A nanobody against a Methylobacterium DUF6894 protein

The target is a DUF6894 domain-containing protein from an unclassified Methylobacterium, possibly just one domain of it: MSERFYFDLENGVITISDKEGVEAASLEEAMDEARKVISEMAEEIAEAFPGETWLLVVRDEAGSLVARLPIKA

The starting binder is a nanobody: QVQLQESGGGLVQPGGSLTLSCAASGYGSLLLSIGWFRQAPGKENEGVAAIRILSGTITYADSVKGRFTISRDNAKDTVYLRMNSLKPEDTAIYYCASEHFLRRRGGYYDYWGQGTQVTVSS

Computed backbone of the complex, before any changes:
């Protein structure tokens, strides 16, 4: 069985929502994939929003918060 | 679902100009870049220009540098390709495509528009 997870970007004021989501076999698989790209995301965030702290917030299909990842290099 | 729609193609004389538009919808936080690609008859698909959405970083193929300009209108979720000094070699179907962070195929664009024809001839 696969599940769908949504990866929102948040800085405490603004949320950029993941409208499509990512299909994965489990939360653990989804998190492993997210960790592989976190450095690239951090580079884009640092260039776009210098000095700001952003989080990658993971929600399931029901909208429940299931994880947070700091977006850091 | 991500949807991409190109417009602005047409017939133009050598040395002329066209501006292509790509209307993007259904994307979100995971959108890394939007790019323009082209395919001429009998040739392989080639990248033309791309813009990274958050940072605004732009890349061009060497063959179009100085002639083409990619830009983005954040308010309208639209990416443009302004093409100046057009040559017959620029004749192709032009595609808008999007690249996303959490992509299983690495480095390849995940979603593609239908394409718009650009023809440069006398």
């Amino acid at each position: 069985m696969s599940e769908r997870f949504y990866f929102d970007l948040e800085n405490g004021v603004i949320t950029i929502s993941d409208k499509e989501g990512v299909e994965a076999a489990s939360l653990e698989e989804a998190m492993d994939e997210a960790r592989k790209v976190i450095s690239e995301m951090a580079e884009e965030i640092a260039e776009a929003f210098p000095g700001e702290t952003w989080l990658l917030v993971v929600r399931d299909e029901a909208g429940s918060l299931v994880a947070r990842l700091p977006i850091k290099a | 679902q991500v949807q991409l729609q190109e417009s602005g193609g047409g017939l133009v004389q050598p040395g002329g100009s066209l501006t292509l538009s790509c209307a993007a919808s259904g994307y979100g936080s995971l959108l890394l870049s939007i790019g323009w690609f082209r395919q001429a008859p009998g040739k392989e698909n080639e990248g033309v220009a791309a813009i990274r959405i958050l940072s605004g970083t732009i890349t061009y193929a060497d063959s179009v540098k100085g002639r083409f300009t990619i830009s983005r209108d954040n308010a309208k979720d639209t990416v443009y390709l302004r093409m100046n000094s057009l040559k017959p070699e620029d004749t192709a179907i032009y595609y808008c495509a999007s690249e996303h962070f959490l992509r299983r195929r690495g480095g390849y664009y995940d979603y593609w528009g239908q394409g718009t024809q650009v023809t440069v001839s006398s």

The site spans a helical stretch of the target, from E33 to E47, the strand residues F7, L9 and V22, and a loop from I16 to E20. The nanobody meets the strands and loop with S29 and L30 of CDR1, and the helix with L32 of CDR1 and R52, S55 and T57 of CDR2. CDR3 contributes F101, L102 and Y111. Numbering is sequential along each chain and follows no antibody scheme.

Nothing here is measured in a lab: every structure and every outcome is computed. Each step makes mutations in the best nanobody so far, which we call the parent, and is compared with it.

Step 1. We begin with R to S at position 52, L to V at position 102 and G to S at position 107, and the result is a large predicted loss. In the parent, R52 forms salt bridges with the target's E40 and E44, while L102 rests against its F7, V22, E33, A34 and V37. G107 has no lasting contact. The variant cannot be placed reliably on the target. Removing a charge and shortening a hydrophobic side chain could both hurt, but we cannot separate the three mutations.

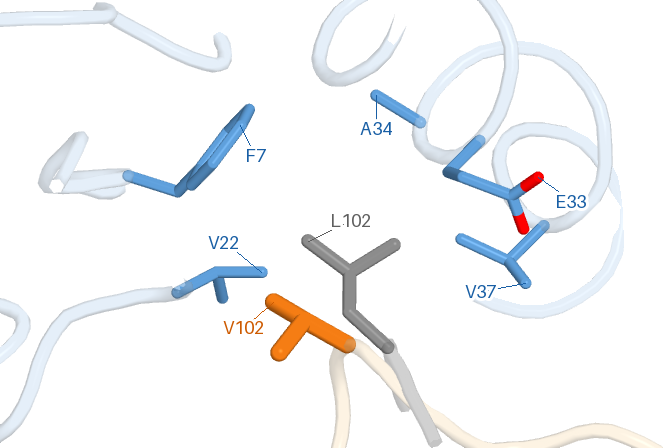
L to V at position 102, with the variant laid onto the parent's pose, showing the old side chain in gray, the new one in orange and target residues F7, V22, E33, A34 and V37 in blue. Each close-up shows one of several predicted models, with close polar atoms joined by dashes; the text goes by what most predictions agree on, which may be fewer bonds.

Step 2. R to S at position 103, on its own, underperforms in silico by a wide margin. R103 has no steady partner in the parent, yet the variant has no dependable binding pose, so the contacts do not explain this. Perhaps positive charge helps near such an acidic surface, or the arginine supports the shape of CDR3.

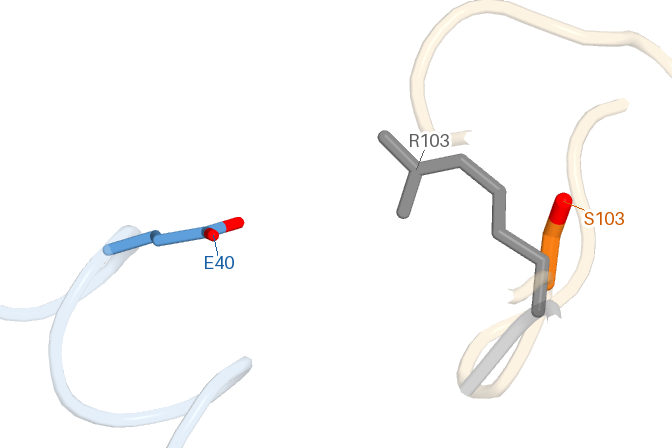
R to S at position 103, with the target's E40.

Step 3. Y to Q at position 27, S to Y at position 29 and Y to N at position 111 together give a large predicted loss. The parent's Y27 only grazes the target's K19, but S29 hydrogen-bonds to the backbone of the target's F7, pairs backbone to backbone with S17, and nestles against L9 and I16. The binder's Y111 lies against the target's E20 and hydrogen-bonds to it. The variant's placement is uncertain. A tyrosine may be too bulky for the serine's niche, though any of the three could contribute.

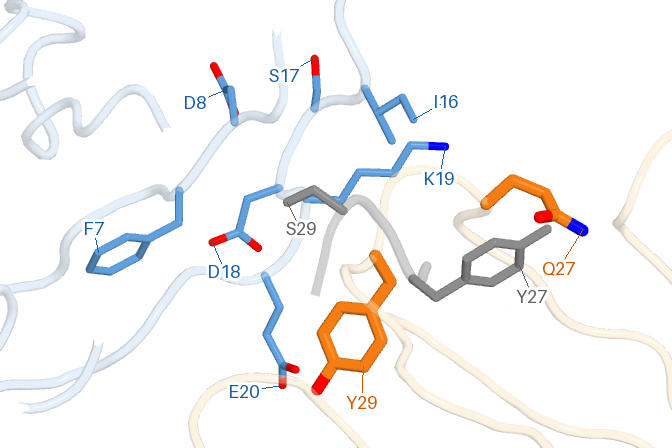
S to Y at position 29 and Y to Q at position 27, laid onto the parent's pose, with the target's F7, D8 and I16 through E20.

Step 4. With L to F at position 32, the variant outperforms the parent in silico. Both side chains lean on the target's E44, and the differences appear next door in CDR2. The binder's L54 now touches the target's L9 and E44, and S55 also settles against E44, while R52 gives up its salt bridge to E40. The larger ring may help seat CDR2 against the helix. We carry F32 forward in the new parent.

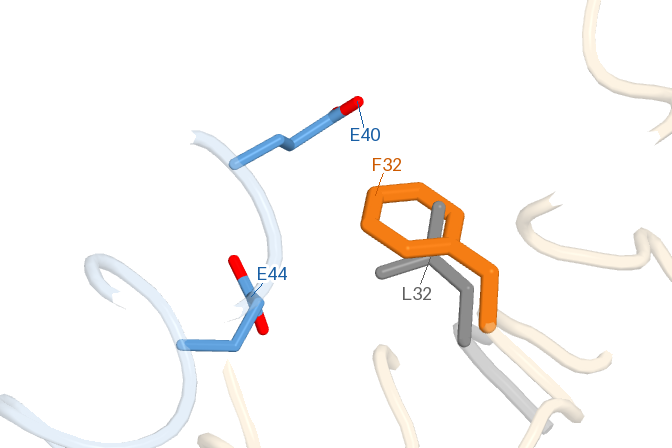
L to F at position 32, with the target's E40 and E44.

Step 5. Next come G to Y at position 28, S to I at position 29 and F to G at position 101, for a large predicted loss. In the parent, G28 skims the target's S17, D18 and K19, S29 bonds to the target's backbone, and F101 covers its E40, M41 and E44. No trustworthy pose emerges for the variant. It adds bulk to CDR1, removes a hydroxyl and strips a ring from CDR3, and any of these could be responsible.

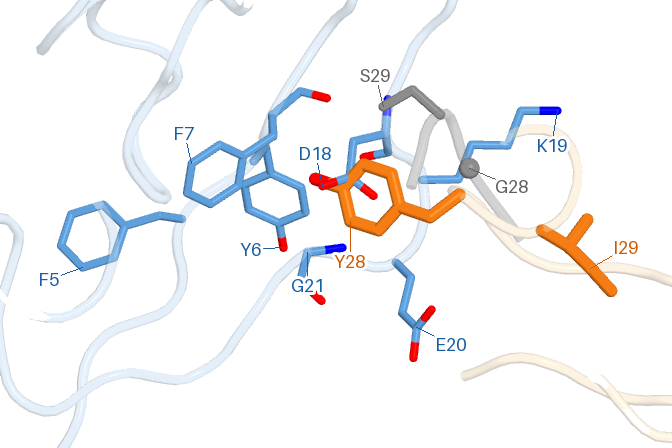
G to Y at position 28 and S to I at position 29, laid onto the parent's pose, with the target's F5 through F7 and D18 through G21.

Step 6. Y to L at position 27, L to V at position 31 and F to W at position 101 bring a large predicted gain. Position 27 still just brushes the target's K19, and position 31 has no steady contact before or after. W101 keeps the phenylalanine's contacts with the target's E40, M41 and E44 and extends to V37, while the binder's F32 loses touch with E44. A broader ring covering more hydrophobic helix surface is a plausible explanation, but the tryptophan is not tested alone. All three mutations pass into the new parent, in which the binder's R103 and R104 form salt bridges with the target's E20 and E40, respectively.

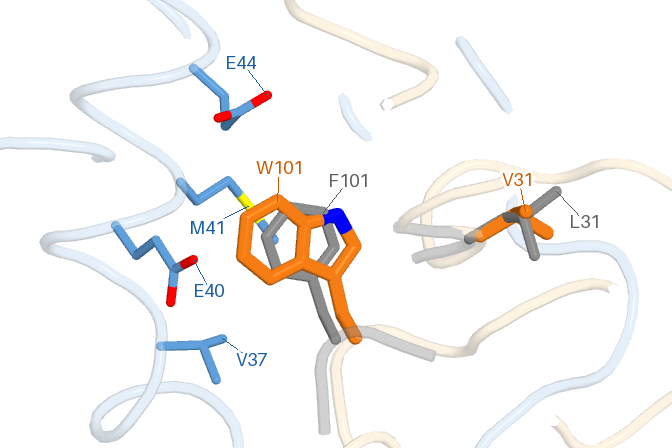
F to W at position 101 and L to V at position 31, with the target's V37, E40, M41 and E44.

Step 7. S to A at position 29 underperforms heavily in silico. Alanine keeps the packing on the target's L9 and I16 and the backbone pairing with S17. What disappears is the hydrogen bond to the backbone of the target's F7. Since the two residues differ only by a hydroxyl, that bond appears to be important, which also fits the earlier variants with tyrosine or isoleucine here.

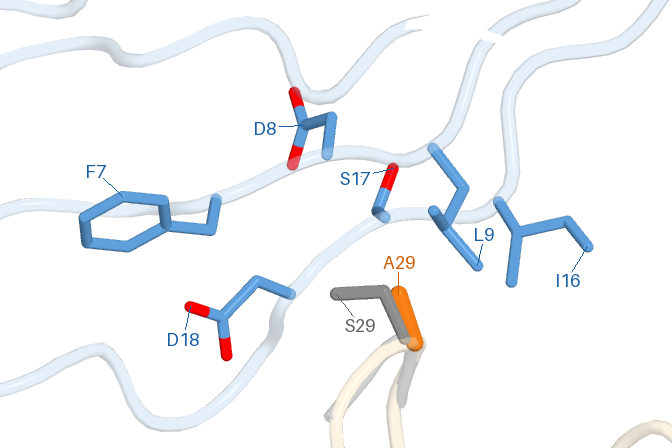
S to A at position 29, with the target's F7 through L9 and I16 through D18.

Step 8. A large predicted loss follows S to Q at position 55. The serine hydrogen-bonds to the target's E44 through both backbone and side chain. Glutamine keeps the backbone bond and the packing on E44 and E47, but loses the side-chain bond, and the binder's L54 leaves the target's L9. An unfavorable approach between the binder's D110 and the target's E20 also goes away, without rescuing the design. Glutamine may simply be too long to bond at such close range.

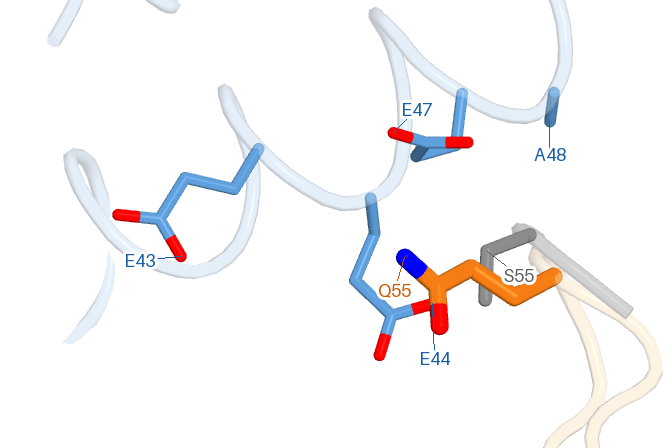
S to Q at position 55, with the target's E43, E44, E47 and A48.

Step 9. L to Y at position 102 leaves the variant far underperforming in silico. Leucine touches the target's V22, E33 and V37, whereas tyrosine touches only V22. Nearby, the binder's W101 loses V37 and R104 loses its salt bridge to E40. R52 gains packing on the target's E44, and D110 moves away from E20, but these do not compensate. The long, polar-tipped ring probably fits poorly between strand and helix and unsettles its CDR3 neighbors.

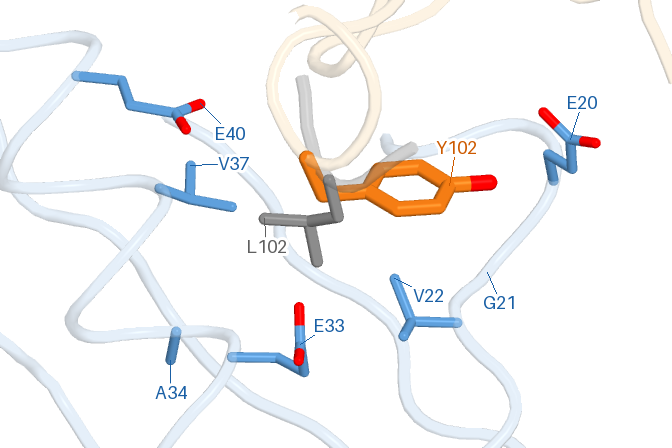
L to Y at position 102, with the target's E20 through V22, E33, A34, V37 and E40.

Step 10. We combine L to Y at position 27, R to S at position 52 and W to F at position 101, and see a large predicted loss. The parent's L27 is marginal to the interface, but R52 pairs with the target's E44 and W101 spans V37 to E44. The variant finds no convincing pose. It undoes two mutations from step 6 and removes a salt bridge, so the cause remains ambiguous.

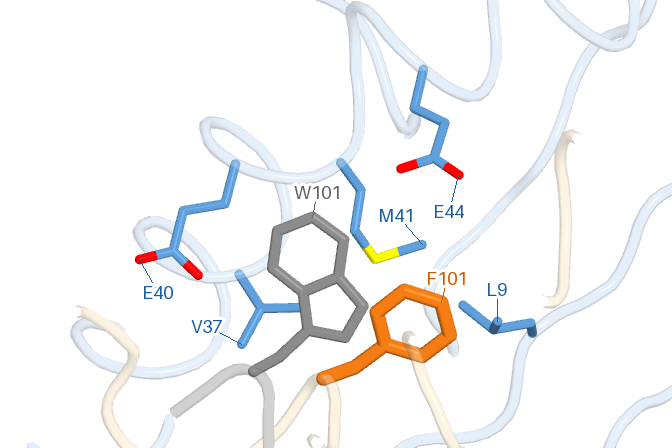
W to F at position 101, with the target's L9, V37, E40, M41 and E44.

Step 11. The variant with L to V at position 27, L to F at position 30 and Y to R at position 111 underperforms badly in silico. V27 loses the faint contact with the target's K19. F30 adds the target's L9, M41 and L56 to the leucine's F7 and D18, and R111 replaces the tyrosine's hydrogen bond and packing on E20 with a salt bridge. The binder's F32 and L102 also regain the target's E44 and F7, respectively. However, S29 loses its bond to the F7 backbone and its packing on L9 and I16. The new ring may displace its neighbor, and the added contacts do not make up the difference.

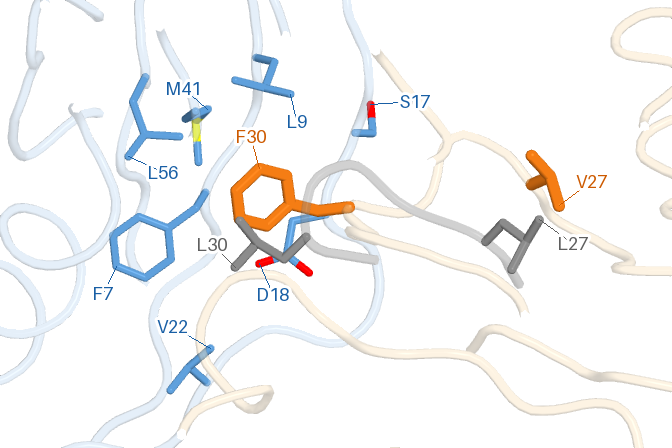
L to F at position 30 and L to V at position 27, with the target's F7, L9, S17, D18, V22, M41 and L56.

Step 12. R to I at position 104 gives a predicted loss, clear though not large. The salt bridge to the target's E40 is gone, and isoleucine lies instead on the target's V22, A24, E29, A30 and E33. The binder's L54 trades the target's L9 for F49, S55 trades packing on E44 for A48, R52 gains packing on E44, and W101 loses V37. This suggests a shifted pose, in which new packing does not repay the lost charge pair and contacts.

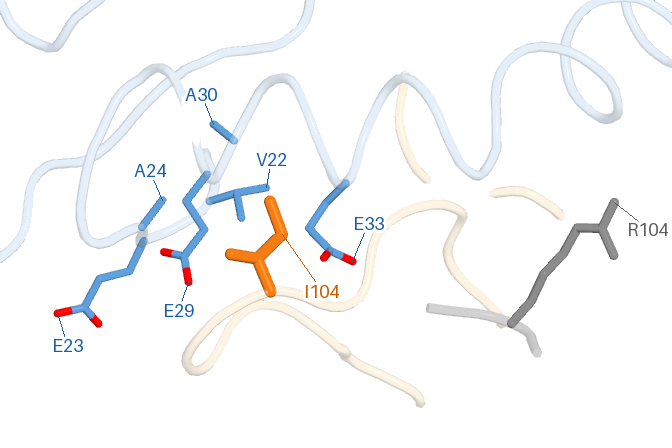
R to I at position 104, with the parent laid onto the new pose and the target's V22 through A24, E29, A30 and E33.

Step 13. For L to M at position 30, S to Y at position 55 and L to F at position 102, the predicted loss is large. M30 keeps the target's F7 and exchanges D18 for V37 and M41. Y55 still hydrogen-bonds to the target's E44, but loses the backbone bond and packs on A48 instead of E47. F102 keeps V22 and V37 but loses E33. The binder's L54 moves from the target's L9 and E44 to F49, and R104 parts from E40. The bulkier residues may disturb the fit, although none can be singled out.

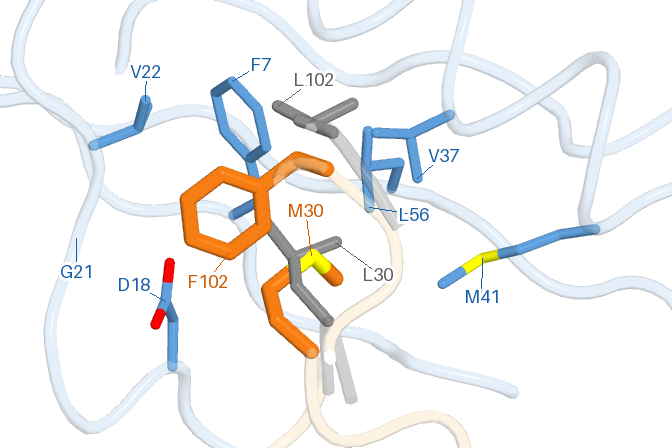
L to M at position 30 and L to F at position 102, with the target's F7, D18, G21, V22, V37, M41 and L56.

Step 14. S to Y at position 55, now alone, greatly underperforms in silico. The parent's serine sits against the target's E44 and E47 and bonds twice to E44, while the tyrosine variant has no reliable pose. Taken with glutamine, this suggests that the position needs a short side chain, and that a hydroxyl on a long one is no substitute.

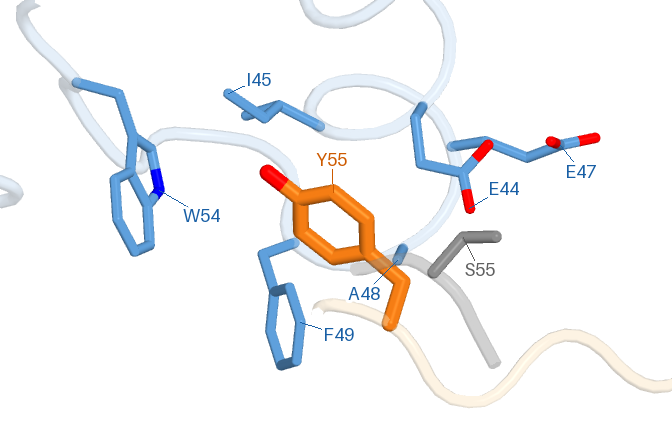
S to Y at position 55, with the target's E44, I45, E47, A48, F49 and W54.

Step 15. G to N at position 28 produces a large predicted loss. Both residues only graze the target's I16, S17 and K19, and the one contact lost is between the binder's L102 and the target's E33. That hardly accounts for the outcome. Glycine may allow a backbone shape that positions the neighboring S29.

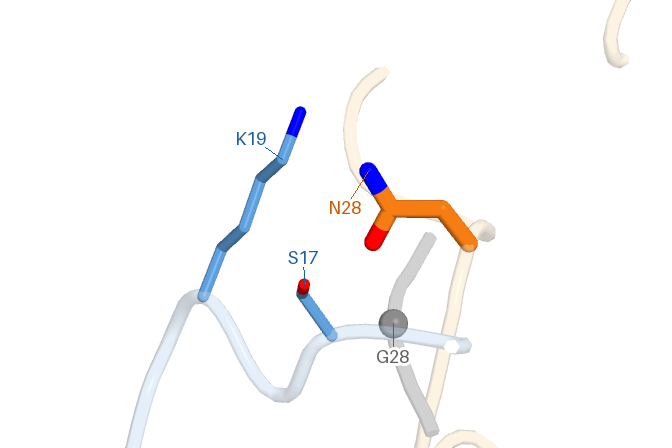
G to N at position 28, with the target's S17 and K19.

Step 16. R to S at position 52, W to F at position 101 and Y to E at position 109 amount to a large predicted loss. S52 offers the target's E44 a hydrogen bond in place of a salt bridge. F101 keeps E40 and M41 but loses V37 and E44. Position 109 has no steady contact either way. The binder's F32 and L102 pick up the target's E44 and F7, but L54 leaves L9, S55 loses packing on E44, and R103 loses its bridge to E20. The smaller ring and the more negative charge facing an acidic target could both contribute.

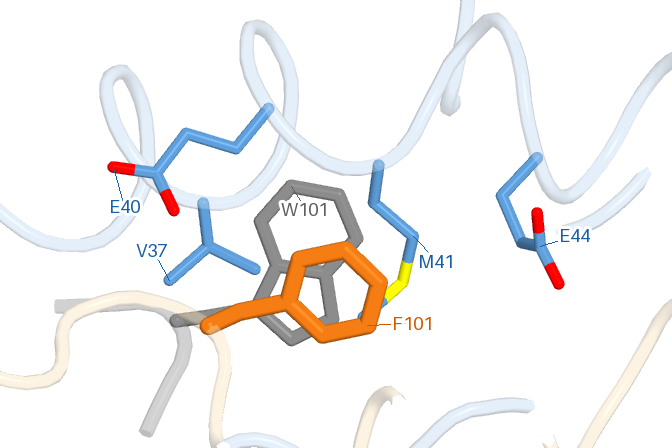
W to F at position 101, with the target's V37, E40, M41 and E44.

The best design is the one from step 6, carrying L27, V31, F32 and W101. It far outperforms the starting nanobody in silico, and its interface is predicted with confidence. Its sequence is: QVQLQESGGGLVQPGGSLTLSCAASGLGSLVFSIGWFRQAPGKENEGVAAIRILSGTITYADSVKGRFTISRDNAKDTVYLRMNSLKPEDTAIYYCASEHWLRRRGGYYDYWGQGTQVTVSS

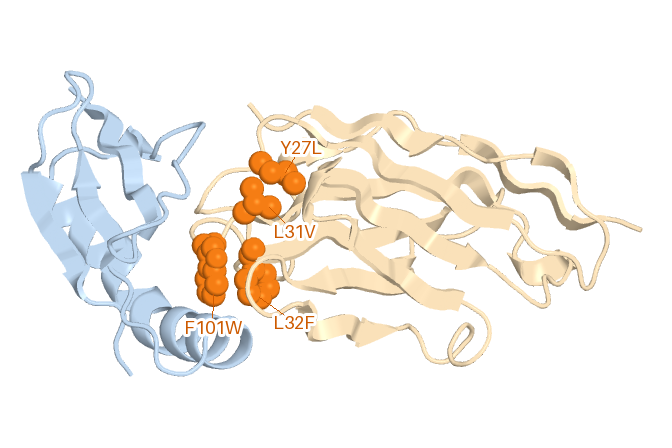
The final complex, with the target in pale blue, the binder in pale orange and the side chains that differ from the start as orange spheres.

So what does this target want from a binder? In CDR1, the predictions favor glycine at position 28 and serine at 29, whose hydroxyl reaches the backbone of the target's F7. They favor phenylalanine over leucine at 32, apparently through its effect on CDR2. There, L54 packs on the target's L9 and E44, and a small serine at 55 bonds to E44.

In CDR3, they favor leucine at 102, against the target's V22, E33 and V37, and a broad ring at 101, across V37, E40, M41 and E44. Tryptophan looks best there, though it is only tested alongside other mutations. Around these contacts, the predictions favor arginines at 52, 103 and 104, facing the target's E44, E20 and E40, with direct single-mutation evidence for the latter two. The binder's Y111 adds a hydrogen bond to E20.

The predictions argue against removing those positive charges, losing the hydroxyl at 29, or putting larger side chains at 28, 55 or 102. They also counsel caution with extra bulk at 30, where more packing can come at the expense of a well-placed hydrogen bond.